# Mutating a minibinder against a GyrI-like protein

The target is a GyrI-like domain-containing protein from Bacillaceae. Its binding site combines strand residues with helices and loops that carry both hydrophobic and acidic side chains.

Target sequence: MEIIKLEPFCIVGMKVVCDWRGLSVEMPKAWEEIRNRVMEIENLESNEFYDICLRVQGEEFTQLVGCRVFEINDVPPGMTGVLIPAASYAYFHHLRPENEIADSFGKLHGWVKEQGYTVDPTDFKIQKSSHPQEDGHHLYLRIQNI

Starting minibinder, 77 residues: NVRVEEFRERLREIEEAFESGSLPLSKIFRKLFKLYSEAKANGMPEDLVKEIEDLVNRVMRESGVSPSALVYFMNLD

A model of the two together, with the target as the first chain:
């Protein structure tokens, strides 16, 4: 586990707004749609897919599943473009099965507290993967007090 | 009633496991989702269902987990 600073970057993709009860329905729909429509996105920087928790407000999550772009132009219908600001993250490269990603986030959060940092529970949580079976998942948990 | 008290005991056990760190988060969430599904299926009182929902939300808030990380195992409950 380590601390990483990410420069600002742009994402274009499908936005989901729901609570935990809606995740099992809305997230697979968003993933299916983005995988089928990635060719519509202009200025793609890479083929990597991002799954980002953008905010938490009460019980409501705003999730974004999409791809990095060099610049946000001509966003396809039904998609959203978002600028992710420069920030510092606790980082872990998850190589175990996908149903253990939650465990890795928990360990990452515990590790961050051991390092003397804090995590805002409403702040960015990032999963990145190009080929989950070959490259696993790159996990980023935004940290504060740096 | 005995069934309601059984559900509350299971909920308290999950809460204690979360607080002590004795189980990984994936197991905590699986137990919560299973308990929630059973409570709804058995027509448990709304205040019990709310208690389960509140613990789910608390664990999500305190654990640093991305909501998307839960999707990978929600269909097994």
């Amino acid at each position: 586990m380590e601390i990483i600073k990410l420069e600002p970057f742009c994402i274009v993709g499908m936005k989901v707004v729901c609570d935990w009860r809606g995740l099992s329905v809305e997230m697979p729909k968003a993933w299916e749609e983005i995988r089928n429509r990635v060719m519509e996105i202009e200025n793609l920087e890479s083929n990597e897919f991002y799954d980002i928790c953008l905010r938490v407000q009460g019980e409501e999550f705003t999730q974004l599943v999409g791809c990095r772009v060099f610049e946000i132009n001509d966003v396809p219908p039904g998609m959203t473009g978002v600028l992710i600001p420069a920030a510092s993250y606790a980082y872990f490269h998850h190589l175990r099965p996908e149903n253990e990603i939650a465990d890795s986030f928990g360990k990452l959060h515990g590790w961050v507290k051991e390092q003397g940092y804090t995590v805002d529970p409403t702040d960015f949580k990032i999963q990145k993967s190009s080929h989950p079976q070959e490259d696993g998942h790159h996990l980023y948990l935004r940290i504060q007090n740096i | 009633n005995v069934r309601v008290e059984e559900f509350r005991e299971r909920l308290r056990e999950i809460e204690e496991a979360f607080e002590s760190g004795s189980l990984p988060l994936s197991k905590i969430f699986r137990k919560l989702f299973k308990l929630y599904s059973e409570a709804k299926a058995n027509g448990m009182p709304e205040d019990l269902v709310k208690e389960i929902e509140d613990l789910v939300n608390r664990v999500m808030r305190e654990s640093g987990v991305s909501p998307s990380a839960l999707v990978y195992f929600m269909n097994l409950d």

All structures and binding effects described here are computed predictions, not laboratory measurements.

At the start, binder helices 2 and 3 gather around target Trp20, and the beginning of helix 2 hydrogen-bonds to target Asp103. A loop passes target Phe105 and leads into helix 4, which lies against the target's strands and nearby helices. Each trial mutates the best design so far and is compared with it.

## Helices 2 and 3 and the preceding loop

Trial 1, P24R, is predicted to be a neutral change. Binder Pro24 only grazes target Asp103, whereas arginine packs against it and forms salt bridges with target Glu100 and Asp103. The charges are complementary, but competition from water may offset their benefit. The starting design stays.

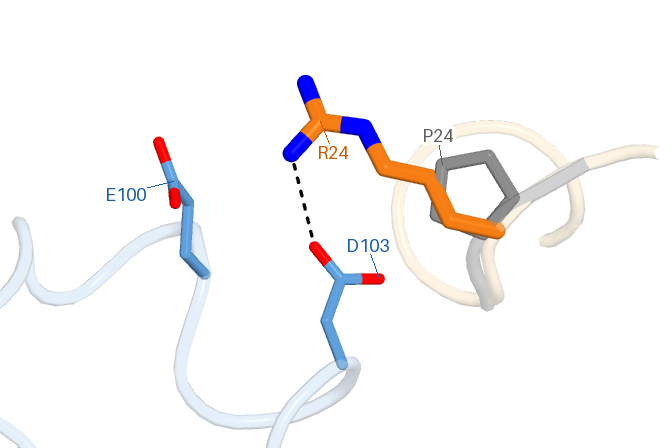
P24R beside target Glu100 and Asp103, with the old side chain in gray, the new one in orange and target residues in blue. The close-ups each come from a single predicted structure, whose polar contacts are dashed; the text counts only contacts that most of the models share.

In trial 2, the predicted outcome of F33Y with M60V is no real change in binding. Binder Tyr33 rests on target Trp20 as phenylalanine did, while the shorter Val60 keeps target Phe61 but no longer reaches Trp20. Elsewhere, binder Tyr36 gains target Arg21 and binder Tyr72 loses target Ile101. Neither mutation is kept.

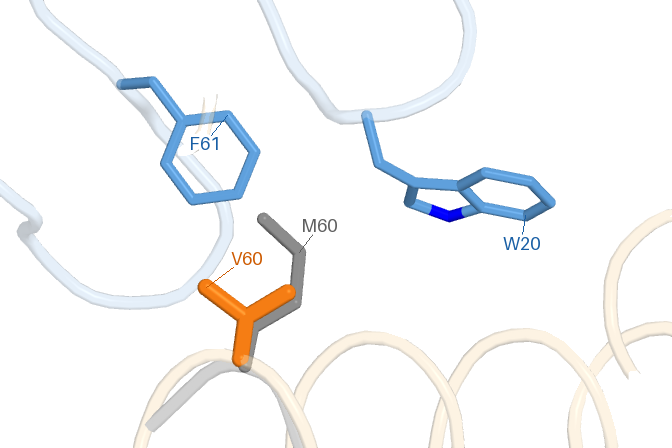
M60V with target Trp20 and Phe61.

## Helix 4 and the binder's loops

Upon F73L in trial 3, the complex is predicted to form more readily. Binder Phe73 packs against target Asn99 and Ala102, while leucine touches only Asn99, and binder Ser63 loses its backbone hydrogen bond to target His109. These losses do not explain the gain, although a smaller side chain may fit more easily here. Leu73 becomes part of the best design so far.

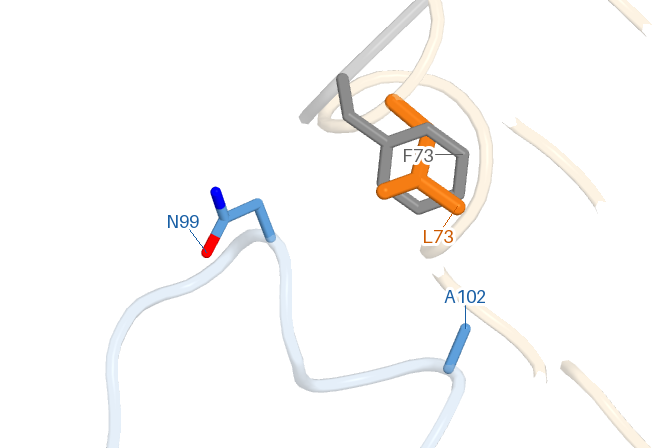
F73L with target Asn99 and Ala102.

Trial 4, P24K with Y72H, is modelled as neutral. Binder Lys24 lies against target Asp103 without forming a salt bridge. Binder His72 retains tyrosine's contacts with target Glu98 and Asn99 but gives up Ile101, and a backbone hydrogen bond between binder Ala69 and target Gln127 disappears. Neither lost contact seems essential, and the pair is set aside.

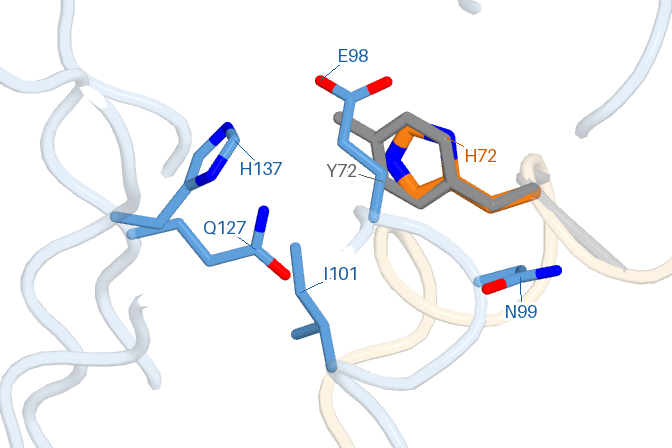
Y72H among target Glu98, Asn99, Ile101, Gln127 and His137.

The computed outcome of S66N, in trial 5, is essentially unchanged binding. Like the binder's serine, asparagine sits against target Phe105 and Lys125, and it adds hydrogen bonds to target Gln63, Gln127 and the backbone of Asp51. Binder Ala69 loses its bond to that same Gln127, so the changes may cancel. Serine stays.

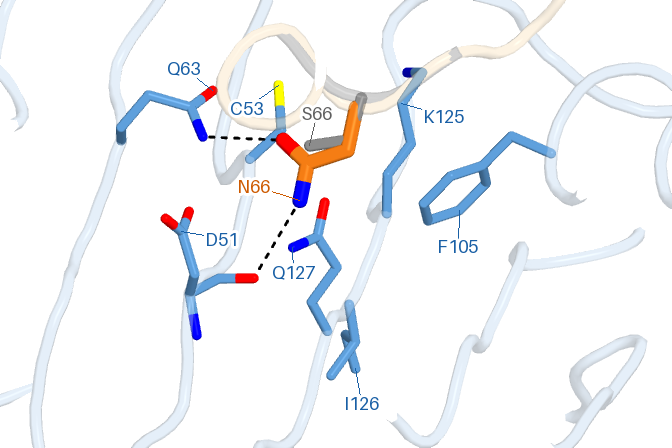
S66N with target Asp51, Gln63, Phe105, Lys125 and Gln127.

Upon A69S in trial 6, the complex is expected to form as readily as before. Binder Ser69 reproduces alanine's packing against target Ile101 and Ala102 and its backbone bond to Gln127, but the hydroxyl finds no new target partner. Binder Asn57 gains a hydrogen bond to target Trp20 without evident benefit, and alanine is retained.

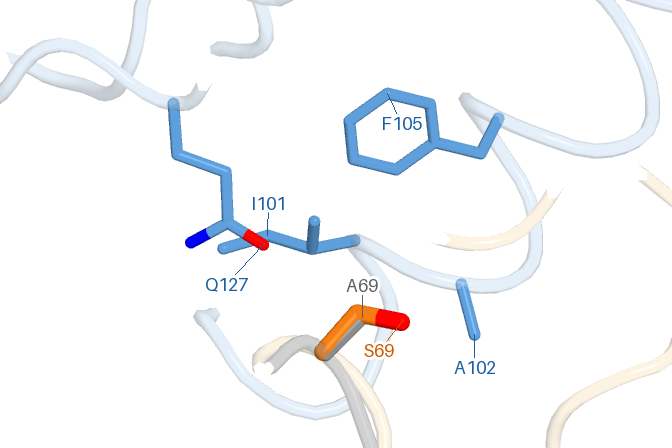
A69S with target Ile101, Ala102, Phe105 and Gln127.

Trial 7, P24R on the design that now carries Leu73, is again neutral in the prediction. The arginine replaces proline's slight contact with packing and a salt bridge to target Asp103, this time without Glu100, and binder Ala69 picks up target Phe105. The mutation is not adopted.

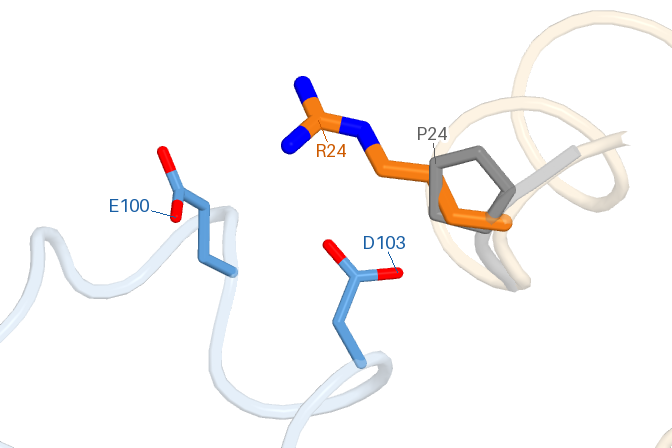
P24R near target Glu100 and Asp103.

In trial 8, the predicted outcome of P24A is no appreciable change in binding. Alanine, like proline, only brushes target Asp103. Since small and positively charged side chains fare alike, binder position 24 appears to contribute little, and proline remains.

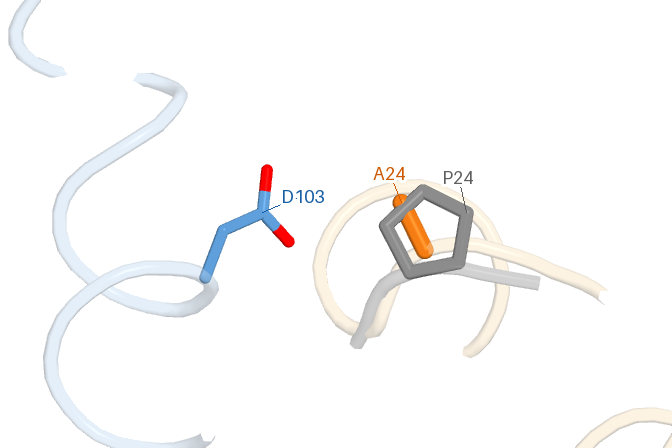
P24A next to target Asp103.

## Helix 3, helix 4 and the loop between them

With E62Y in trial 9, the modelled complex forms about as readily. Binder Glu62 makes a backbone hydrogen bond to target His109, which tyrosine scarcely contacts, and the bond from binder Ala69 to target Gln127 is also lost. The ring finds no target surface to cover, and glutamate stays.

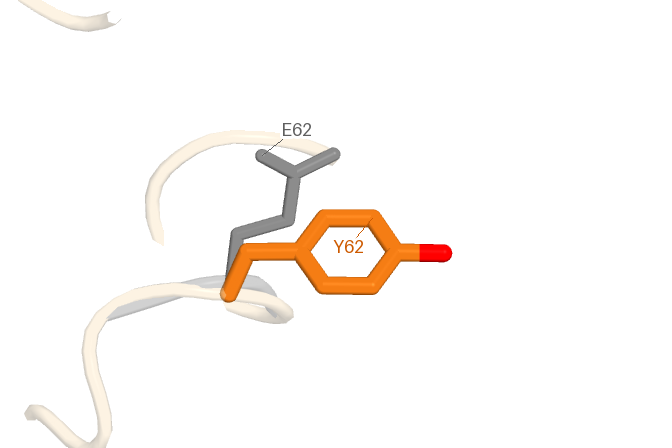
E62Y on the binder, with no target residue near enough to be drawn.

Trial 10, G64E, is computed to be a neutral change. Binder Gly64 makes only glancing contacts, whereas glutamate packs against target His109, Val119 and Pro121 and forms a salt bridge with Lys125. Binder Asn57, Ser63 and Ala69 also gain contacts. The cost of desolvating a charge, or of replacing a flexible loop glycine, may absorb these gains. Glycine is retained.

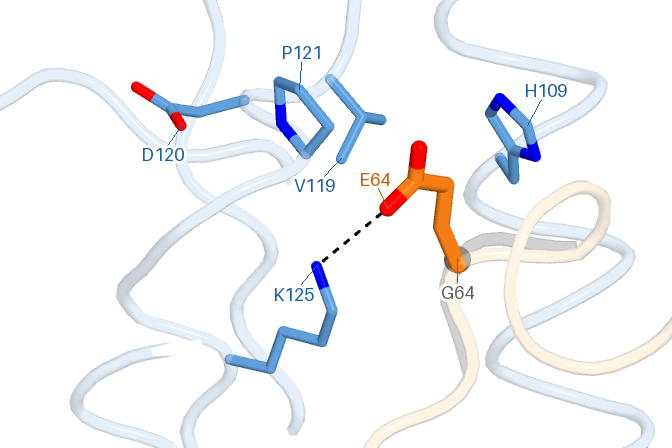
G64E with target His109, Val119, Asp120, Pro121 and Lys125.

The expected outcome of N57D with Y72A, in trial 11, is no real change in binding. Binder Asp57 gains a hydrogen bond to target Trp20, but trades asparagine's bond to target Glu59 for an approach between like charges. Binder Ala72 keeps only target Asn99, losing Glu98 and Ile101, while binder Glu53 gains packing against target Arg21. The tyrosine ring thus looks dispensable, though neither mutation is carried forward.

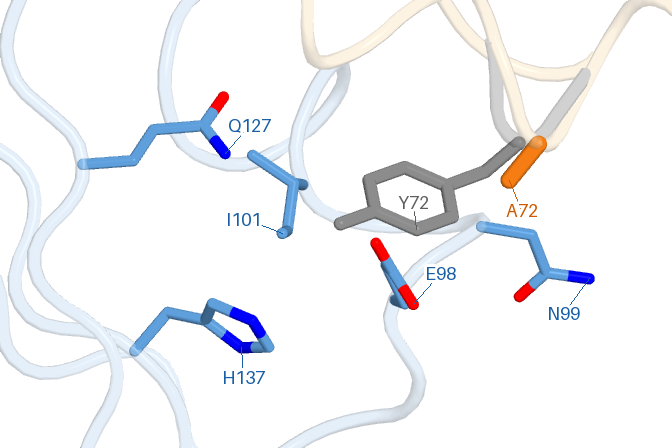
Y72A among target Glu98, Asn99, Ile101, Gln127 and His137.

Upon L73N with L76Q in trial 12, the complex is predicted to form about as readily. Binder Asn73 replaces leucine's packing against target Asn99 with a hydrogen bond to its backbone, perhaps an even exchange. Binder position 76 makes no lasting target contact with either side chain. Both leucines stay.

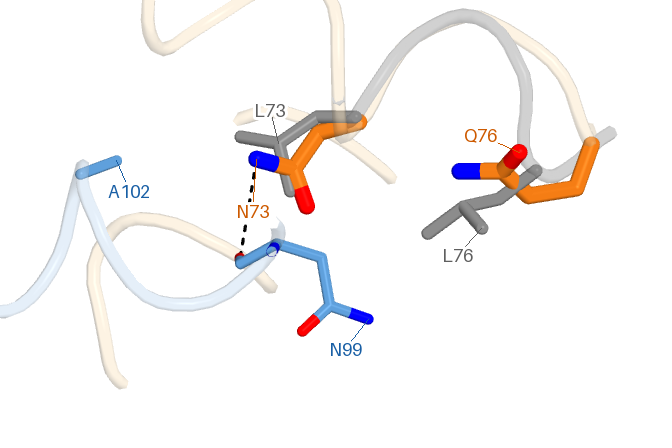
L73N and L76Q with target Asn99 and Ala102.

Trial 13, V65W with P67F, gives a far worse binder in the prediction. Binder position 65 leaves target Ala102 and Phe105 for Leu23 and Phe61. Binder position 67 keeps target Leu23 but exchanges Cys53, Phe61 and Gln63 for Ser24, Met27 and Pro28. Binder Ser68 and Ala69 lose their hydrogen bonds to target Gln63 and Gln127, respectively. The large rings seem to push this segment out of its seat, although their separate effects are unknown. Both are discarded.

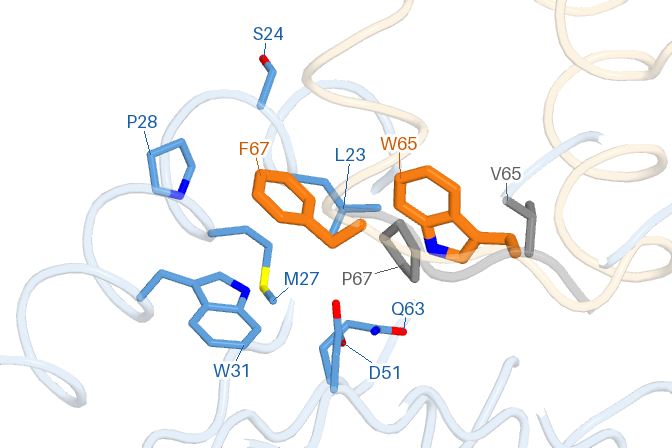
V65W and P67F, with the old binder overlaid on the new pose, near target Leu23, Ser24, Met27, Pro28 and Gln63.

## Hydrophobic contacts across the site

In trial 14, the predicted outcome of L25D with K50Y is a loss of binding. Binder Asp25 keeps the backbone hydrogen bond to target Asp103 but loses leucine's packing against Ala102. Binder Lys50 only skims target Glu59, and tyrosine there makes no consistent contact. Placing a carboxylate beside an acidic patch is a plausible cause, but the mutations are not tested separately. Neither is kept.

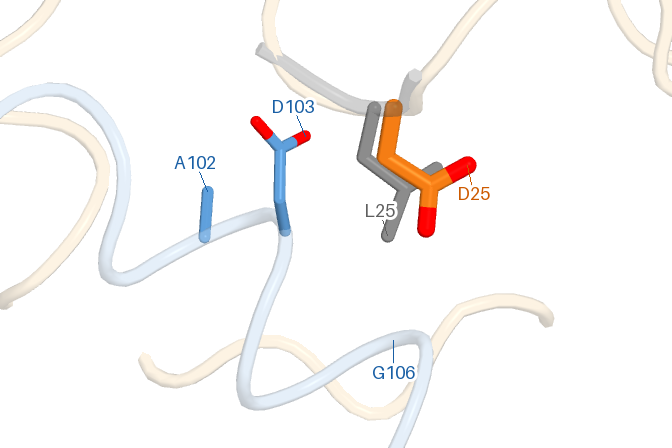
L25D with target Ala102, Asp103 and Gly106.

Upon V56Y with S66F in trial 15, the modelled complex forms far less readily. Binder Tyr56 contacts target Trp20 as valine did. Binder Phe66 keeps serine's neighbors and also reaches target Asp51, Ile52, Cys53 and Gln127, while binder Val65 loses target Phe105 and binder Ala69 loses its backbone bond. The ring may crowd a partly polar spot that accepts serine or asparagine, though V56Y could also contribute. The pair is dropped.

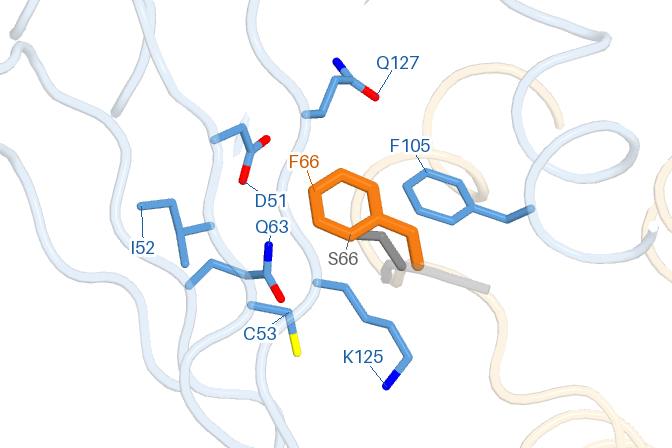
S66F among target Asp51, Ile52, Cys53, Phe105, Lys125 and Gln127.

Trial 16, L70Q, is predicted to give a worse binder. Glutamine preserves leucine's contact with target Leu23 and adds a hydrogen bond to the backbone of target Trp20. Binder Ser63 regains its bond to target His109, and binder Ala69 trades its bond to target Gln127 for packing against Phe105. The new bonds probably fail to repay the cost of setting a polar amide against a hydrophobic surface. Leucine stays.

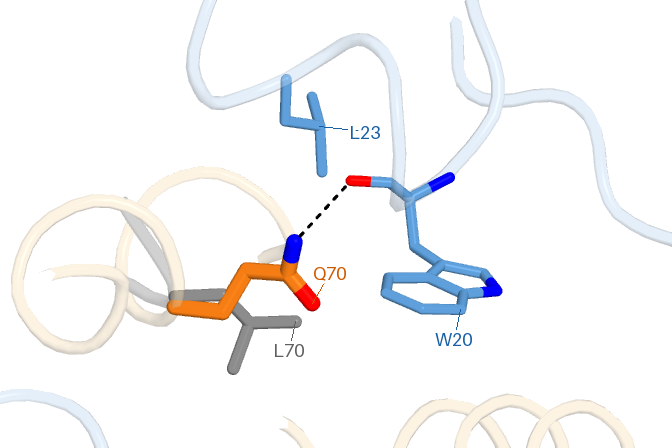
L70Q with target Trp20 and Leu23.

## The rim of the interface

The computed outcome of S63N with Y72P, in trial 17, is a gain in binding. Binder Asn63, like serine, only grazes target Phe105, Gly106 and His109. Binder Pro72 keeps target Glu98 and Asn99 but not Ile101. Binder Phe29 now meets target Ala102, and binder Ala69 takes over from Val65 against target Phe105. This suggests a small resettling of the binder, which cannot be credited to either mutation alone. Both enter the best design so far.

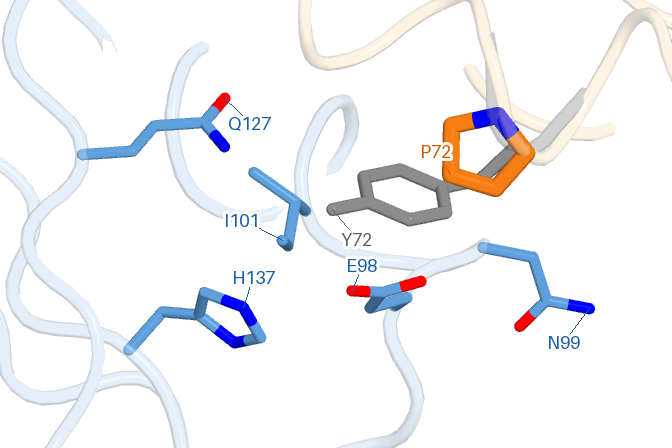
Y72P among target Glu98, Asn99, Ile101, Gln127 and His137.

Upon R61M in trial 18, the complex is expected to form as readily as before. Binder Met61 keeps arginine's packing against target Pro121 and extends to target Val56. Neither the positive charge nor the added hydrophobic contact seems decisive, and arginine is retained.

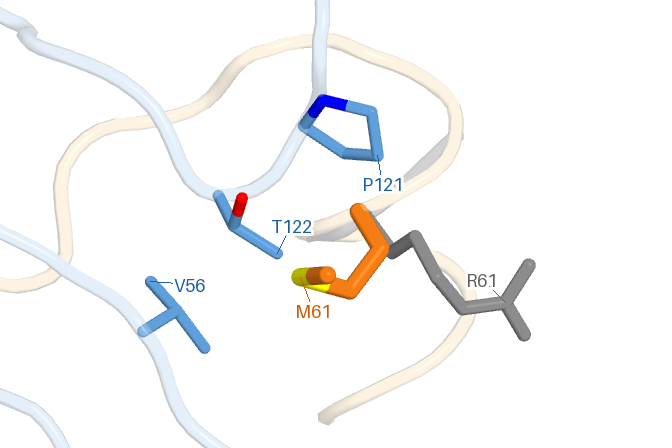
R61M with target Val56, Pro121 and Thr122.

Trial 19, P24R with N75K, is modelled as neutral. In place of proline's faint contact, binder Arg24 again forms salt bridges with target Glu100 and Asp103, while binder position 75 has no stable target contact before or after. The result agrees with the earlier trials at position 24, and neither mutation is kept.

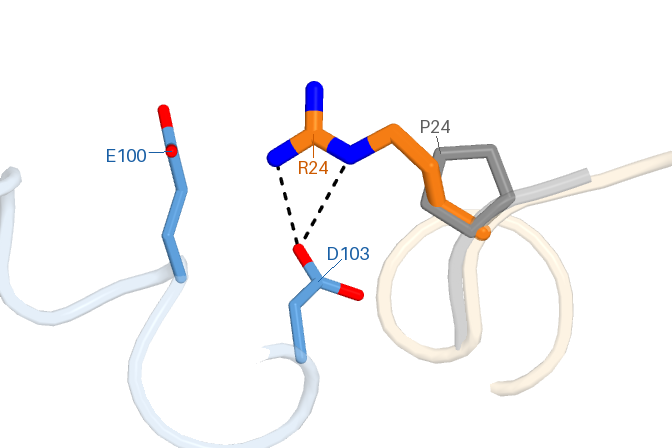
P24R alongside target Glu100 and Asp103.

## The whole interface

The best design overall comes from trial 17 and carries S63N, Y72P and F73L. It is predicted to bind better than the starting design, and its interface is modelled with confidence.

Final sequence: NVRVEEFRERLREIEEAFESGSLPLSKIFRKLFKLYSEAKANGMPEDLVKEIEDLVNRVMRENGVSPSALVPLMNLD

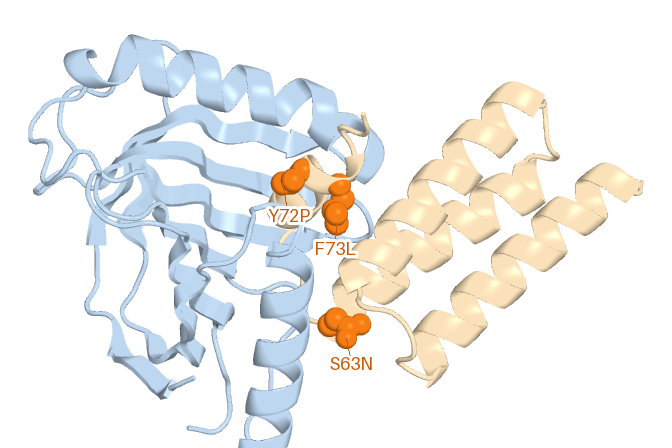
The final complex, with the target in pale blue, the binder in pale orange and the side chains changed by S63N, Y72P and F73L as orange spheres.

The predictions favor a compact binder segment from Val65 to Ala69. Binder Pro67 fits against target Leu23, Cys53, Phe61 and Gln63, binder Ser68 hydrogen-bonds to target Asp51 and Gln63, and a small residue at binder position 69 covers target Ile101 and Ala102. Binder position 66 accepts a modest polar side chain, either serine or asparagine.

Around this segment, the favored design is largely hydrophobic. Binder Leu70 and Val71 meet target Leu23, while binder Phe33, Tyr36, Val56 and Met74 surround target Trp20. Binder Leu25 and Ser26 add hydrogen bonds to target Asp103. On the binder's rim, the predictions prefer leucine to phenylalanine at position 73, and they favor Pro72 together with Asn63.

They argue against a polar replacement such as glutamine for binder Leu70. Less certainly, because these mutations come in pairs, they also disfavor large aromatic rings at binder positions 65 to 67 and an acidic residue at position 25. Extra salt bridges from binder positions 24 and 64 bring no predicted gain, so preserving the central fit appears to matter more than adding contacts at the edge.